Biochemist: The target is very short patch repair endonuclease: MADSLSPEGRSQLMSRVRGKGNQSTEMRMIAILRDAGITGWRRNQDLAGRPDFLFRPERVALFVDGCFWHGCPKCYRRPKSNQAFWDEKIRKNTARDRAVNRELKRKGWIVVRVWEHELKAPGKVAGKIRRALSRS

The starting design is a 76-residue minibinder: MSGFEYIEMILSLFDDPQFKKFAKENSKMVDFLLEVMEKSFEKYLNGELSEEDLEDIAGIVPEALDDEFAEWLKKQ

Co-folded model of the target and the binder:
Amino acid sequence: MADSLSPEGRSQLMSRVRGKGNQSTEMRMIAILRDAGITGWRRNQDLAGRPDFLFRPERVALFVDGCFWHGCPKCYRRPKSNQAFWDEKIRKNTARDRAVNRELKRKGWIVVRVWEHELKAPGKVAGKIRRALSRS
Amino acid sequence: MSGFEYIEMILSLFDDPQFKKFAKENSKMVDFLLEVMEKSFEKYLNGELSEEDLEDIAGIVPEALDDEFAEWLKKQ
């Protein structure tokens, strides 16, 4: 049927893929938090930038960033073609990330950002989160 | 990159007018690669593919398209 997915079909597939990808990274982080005995987090609260997790008593906001879309220095590989198009998309996302960090810090939050690729090293991730929680 | 990000990357290319033109002129290839992505995602949802499998399969698609798109751009 969709030999060339219609604009509507592509939009629907995009939405489904984003939803499932977000769920996947969220479940990986929950497993890390649980296995490390880290409690007190809540998900998807109404806060600037919509952090993936919040620790309200410690005022820590936790984001899990996709490596491509957020421009991970380790993982991001600039596509060969149409580089201006991709550079602008990444620039907008990183600028938004910085603005969100400033707003949350102004409101007294400690911001922790974890790259999706870092989830493959759960001990290091847990350590990073524990250090942030102890500074609060 | 996750398999999810590979698929998102390919779908976002349709925001680019030059890629839309490329896709129209190379519709058989583009349609086939989109079908590979969609079917792989469906198999992942059905439990037939792991996340690692999806990453491996989906990762082939952007590499193939980027090469062909880059070559097509040189001729424009």

How does it sit?

Structural biologist: All structures and binding outcomes here are computed predictions, not measurements. Binder helix 1 lies across target M14, V17, F68, W69 and W86. Helix 3 meets target L13 through K20, and helix 4 reaches the target's K80–N82 loop. Each design is compared with the parent, the best so far.

Biochemist: What does M1P/S12T do? Binder M1 touches target F68, while S12 grazes the target around W69 and W86.

Structural biologist: It is predicted to bind more tightly and becomes the parent. P1 keeps the F68 contact, and T12 nestles against target W69, F85, W86 and K89. Its extra methyl may fill space, though neither replacement is tested alone.

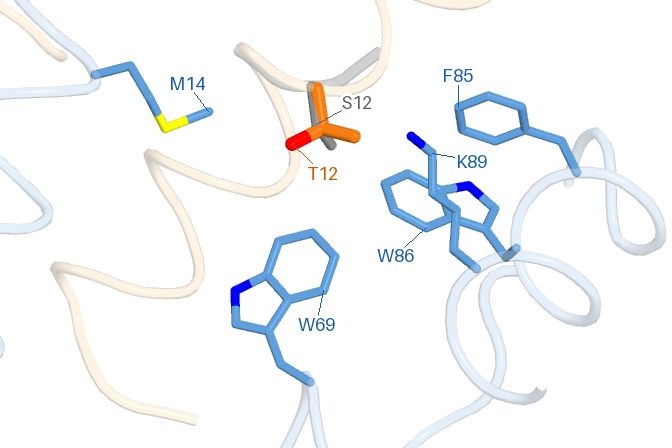
S12T beside target W69, F85, W86 and K89, with the old side chain gray, the new orange and the target blue. Only one of the repeated predictions is pictured each time, with dashes for its possible hydrogen bonds; a bond that most other predictions lack is treated as absent in the text.

Biochemist: And E5R/D66Y? E5 hydrogen-bonds to the target backbone at C67–W69, and D66 at K80 and S81.

Structural biologist: The modelled interaction gets much weaker, with no reliable placement. Both replacements remove carboxylates, which probably suit these loops better than bulkier groups.

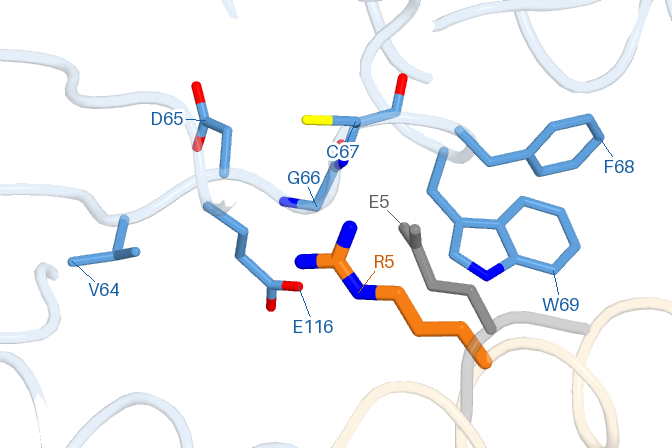
E5R overlaid on the parent's pose, near target G66–W69 and E116.

Biochemist: E8N/L11K? E8 pairs with target R18 and hydrogen-bonds to W69; L11 lies against target R10, L13 and M14.

Structural biologist: A large predicted loss, leaving the pose uncertain. Asparagine cannot form the salt bridge, and lysine may repel target R10.

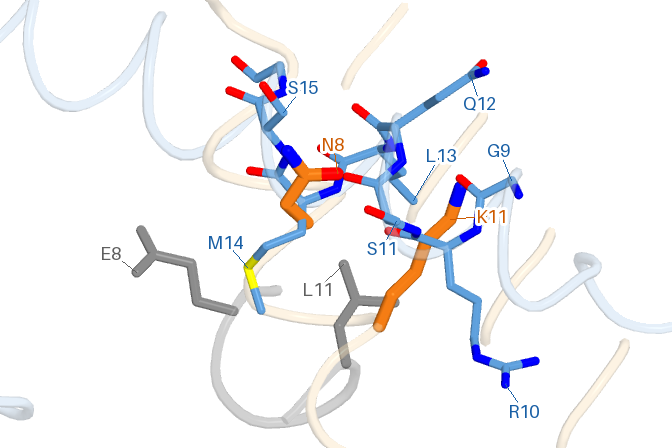
E8N/L11K on the parent's pose, near target R10, L13 and M14.

Biochemist: E5L/F14D changes the loop-binding glutamate and a ring touching target R10. What follows?

Structural biologist: Binding is predicted to be far weaker, with no dependable pose. Leucine's side chain cannot hydrogen-bond, and aspartate offers less packing surface; either could matter.

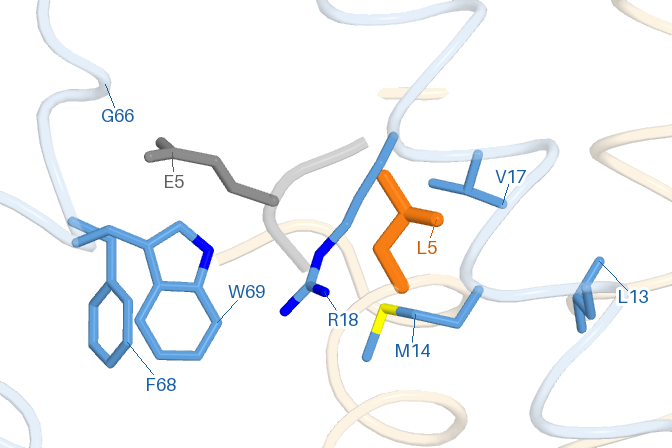
E5L on the parent's pose, near target G66, F68 and W69.

Biochemist: What about E8Y/F14H, at the contacts with target R18 and R10?

Structural biologist: The predicted loss is large and the placement unresolved. Tyrosine lacks glutamate's charge and may crowd the site, though histidine could contribute.

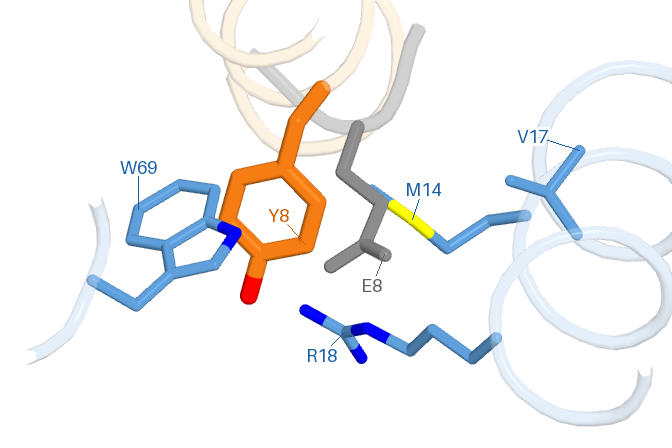
E8Y on the parent's pose, near target M14, R18 and W69.

Biochemist: I7D/L34I? I7 rests on target V17, and L34 brushes target L5.

Structural biologist: It is predicted to bind much more weakly, without a clear pose. Burying a charge against valine is a plausible cost.

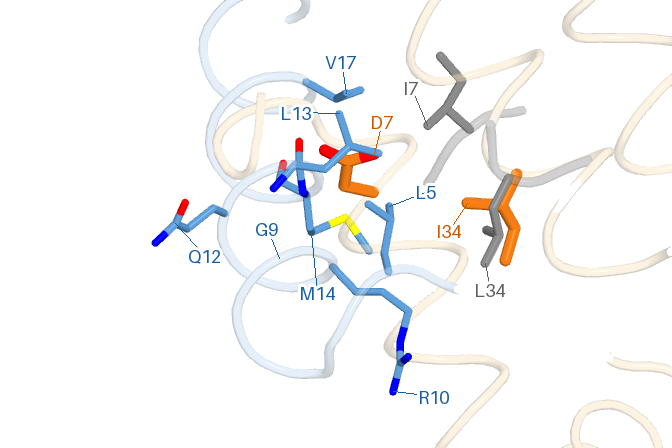
I7D/L34I on the parent's pose, near target L5 and V17.

Biochemist: E8Q/L45S alters the partners of target R18 and K20. How does it fare?

Structural biologist: The modelled interaction weakens sharply. Q8 still hydrogen-bonds to target W69 but loses the R18 salt bridge, and S45 hardly reaches target K20. Charge at position 8 seems important, although lost leucine packing may count too.

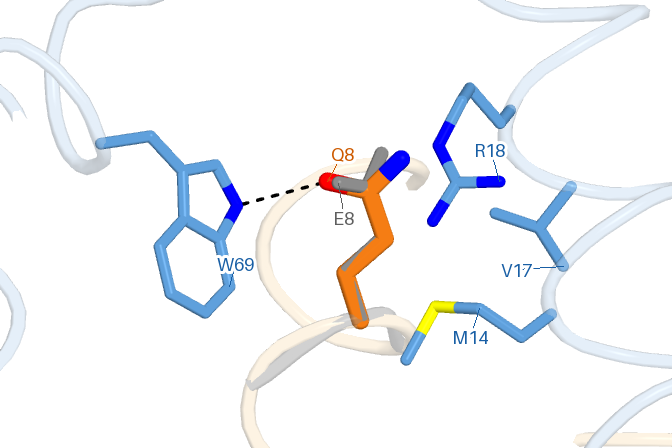
E8Q with target M14, V17, R18 and W69.

Biochemist: Y44F/A70D? Y44 has no consistent contact in this parent; A70 touches target S81.

Structural biologist: A large predicted loss, with no trustworthy pose. The contacts don't explain it.

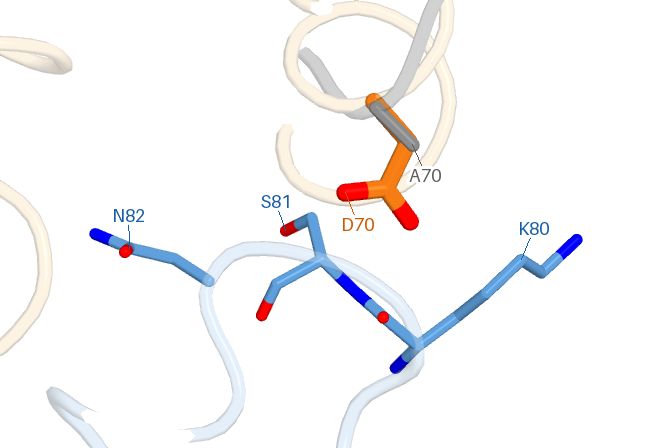
A70D on the parent's pose, near target K80, S81 and N82.

Biochemist: And M9R/D31T? M9 sits against target F68 and W86, while D31 lacks a regular partner.

Structural biologist: Predicted binding falls steeply, and the placement is uncertain. That aromatic patch may accommodate a charged side chain poorly.

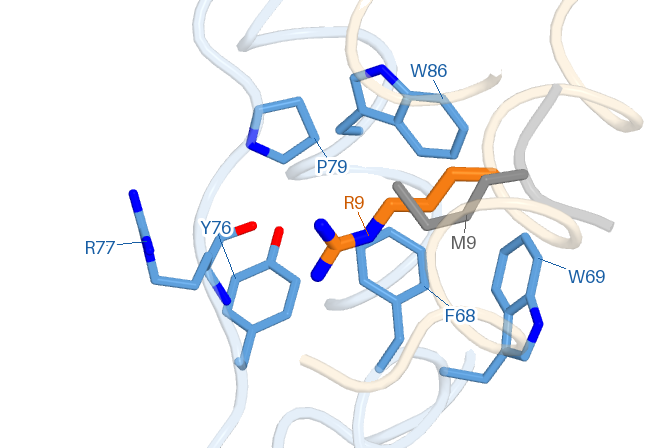
M9R on the parent's pose, near target F68, W69 and W86.

Biochemist: L13M/D66F? Binder L13 touches target W86, and D66 holds the target's K80–S81 backbone.

Structural biologist: The modelled interaction is much weaker, with no settled pose. Phenylalanine cannot reproduce aspartate's hydrogen bonds, a likely cost, though neither ring at position 66 is tested alone.

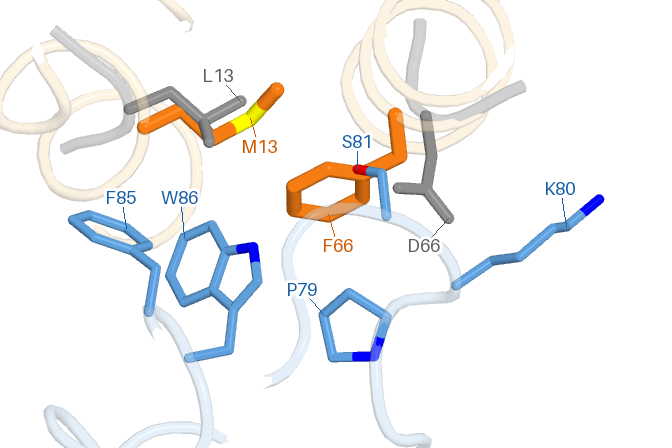
L13M/D66F on the parent's pose, near target K80, S81 and W86.

Biochemist: E8M/E35K? E8 links target R18 and W69, while E35 skims target M1.

Structural biologist: A large predicted loss, and the pose is unreliable. All four replacements of E8 remove its charge and accompany losses, suggesting the salt bridge matters.

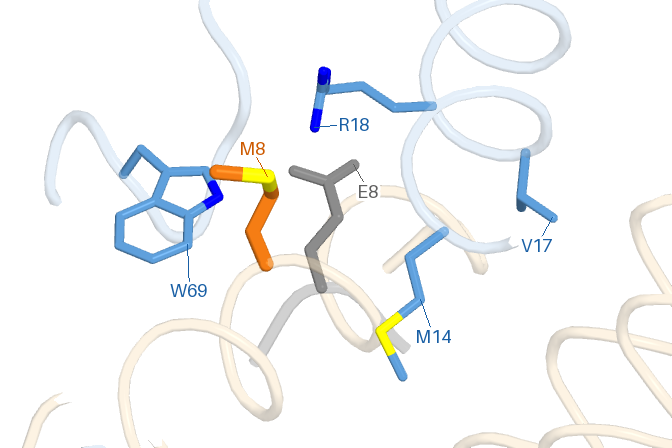
E8M with target M14, V17, R18 and W69.

Biochemist: What about Q18K/E35K? Q18 has no lasting contact, and E35 only that glancing one.

Structural biologist: This design is predicted to bind more tightly and becomes the parent. K18 just grazes target N82 and K35 has no stable partner, so contacts leave the gain unexplained. It does point to E8M as the previous design's problem.

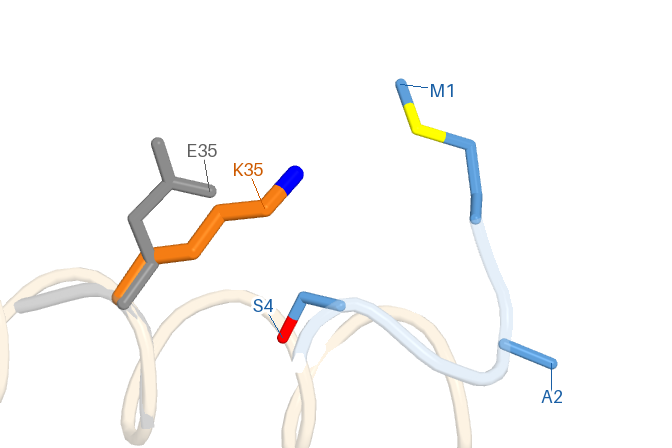
E35K with target M1, A2 and S4.

Biochemist: P62F/A70D? Both are in helix 4, where P62 makes no regular contact and A70 meets target S81.

Structural biologist: The modelled interaction gets stronger, and both replacements carry forward. F62 reaches target P79 and W86, while D70 lies against target K80 and S81. New nonpolar packing plausibly helps, and A70D is evidently tolerated in this setting.

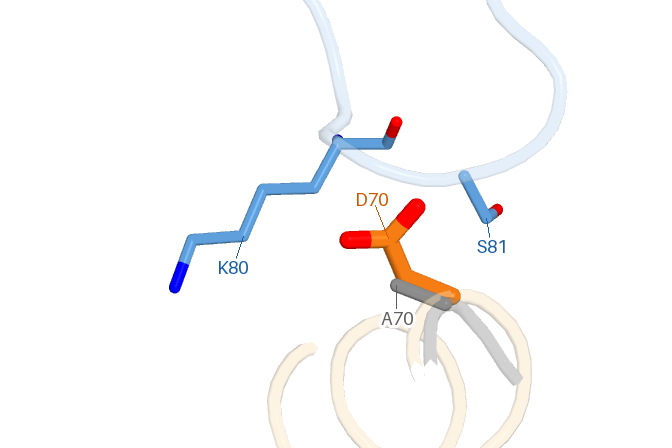
A70D with target K80 and S81.

Biochemist: E5Q/E42K? E5 binds the target's C67–W69 backbone near the like-charged E116; E42 pairs with target R16.

Structural biologist: Predicted binding is essentially unchanged, so the parent stays. Q5 trades the backbone bonds for a hydrogen bond to target E116, and K42 loses the salt bridge. Relief of repulsion may offset those losses.

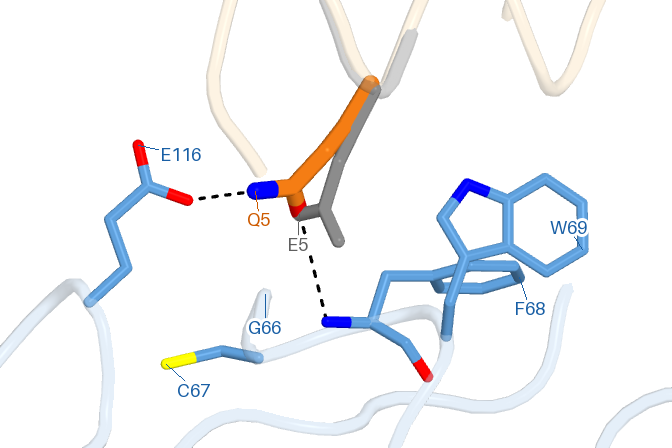
E5Q with target G66–W69 and E116.

Biochemist: L11E/D16L? L11 covers target R10, L13 and M14; D16 hydrogen-bonds to target N82.

Structural biologist: It is predicted to bind more weakly. E11 gains a salt bridge to target R10 but leaves target L13, and L16 touches target N82 and F85 without hydrogen bonding. The new charge pair apparently cannot repay what is lost.

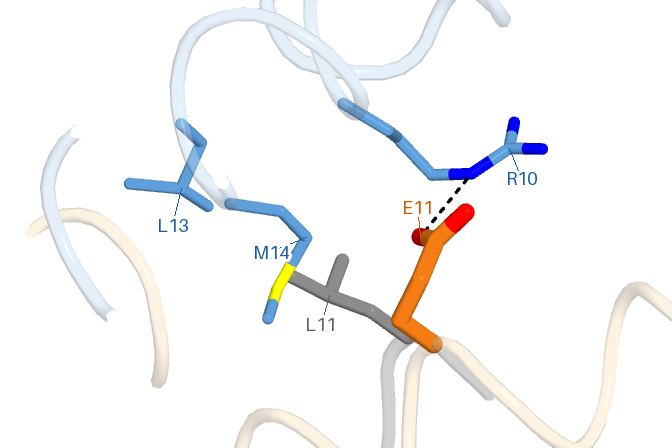
L11E with target R10, L13 and M14.

Biochemist: And F4W/M9Y? F4 lies over target V17, K20, G21 and S24; M9 now touches target F68 and W69.

Structural biologist: The predicted loss is large. W4 loses target V17, although Y9 adds target W86. The bigger side chains may seat helix 1 less well.

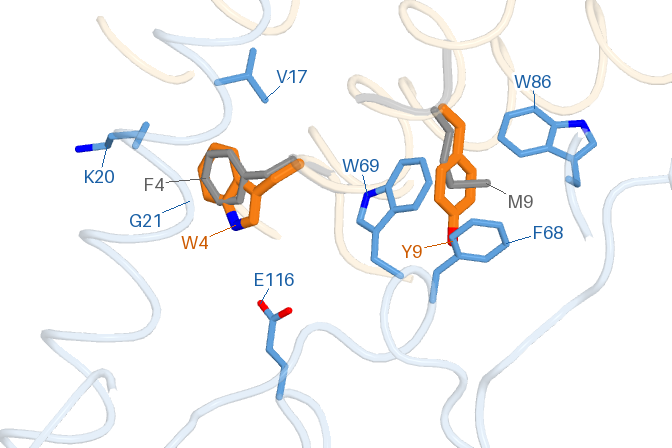
F4W/M9Y with target V17, K20, F68, W69 and W86.

Biochemist: M9L/F41Y? M9 meets those same aromatics, and F41 spans target L13, R16, V17 and K20.

Structural biologist: The modelled interaction gets weaker. L9 adds target W86, but Y41 loses target R16 and K20, and binder E42's salt bridge disappears. The added hydroxyl may shift helix 3.

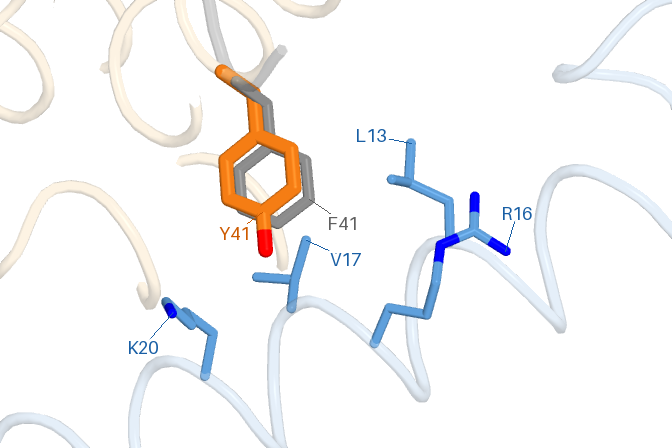
F41Y with target L13, R16, V17 and K20.

Biochemist: I7L/D15Y? I7 contacts target V17; D15 touches target F85 and pairs with K89.

Structural biologist: Predicted binding holds about level, and the parent is kept. L7 retains target V17, while Y15 gives up the salt bridge, which therefore seems dispensable here.

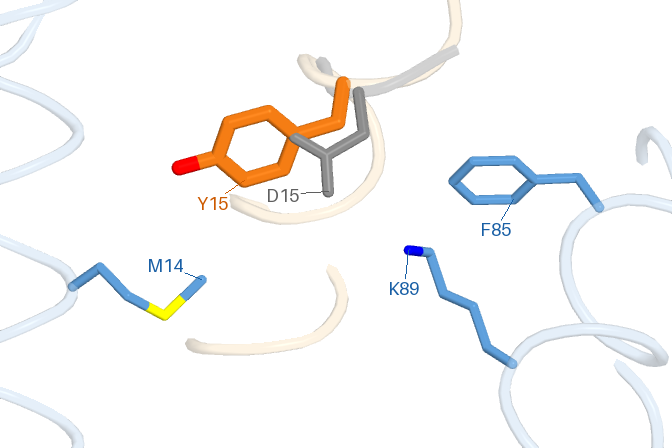
D15Y with target M14, F85 and K89.

Biochemist: Which design comes out best overall?

Structural biologist: The one carrying M1P/S12T/Q18K/E35K/P62F/A70D, predicted to bind far more tightly than the start, with a confidently modelled interface: PSGFEYIEMILTLFDDPKFKKFAKENSKMVDFLLKVMEKSFEKYLNGELSEEDLEDIAGIVFEALDDEFDEWLKKQ

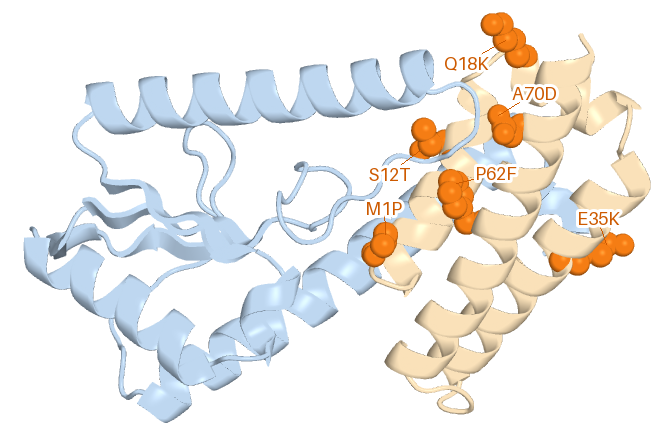
The whole final complex, target pale blue and binder pale orange, with side chains that differ from the start as orange spheres.

Biochemist: What does this target want from a binder?

Structural biologist: Replacements come in pairs, so individual roles are inferred. On helix 1, the predictions favor glutamate at position 8, facing target R18 and W69, surrounded by nonpolar side chains: phenylalanine at 4, isoleucine or leucine at 7, methionine at 9 and leucine at 11. Threonine suits 12, beside the target's aromatic cluster, and 5 accepts a hydrogen-bonding glutamate or glutamine.

Elsewhere on the binder, they favor phenylalanine at 41 against the target's L13–K20 stretch, phenylalanine at 62 against target P79 and W86, and aspartate at 66 for the target's K80–S81 backbone. They argue against neutralizing position 8, charging 7, 9 or 11, putting arginine or leucine at 5, enlarging the rings at 4 and 41, or introducing one at 66.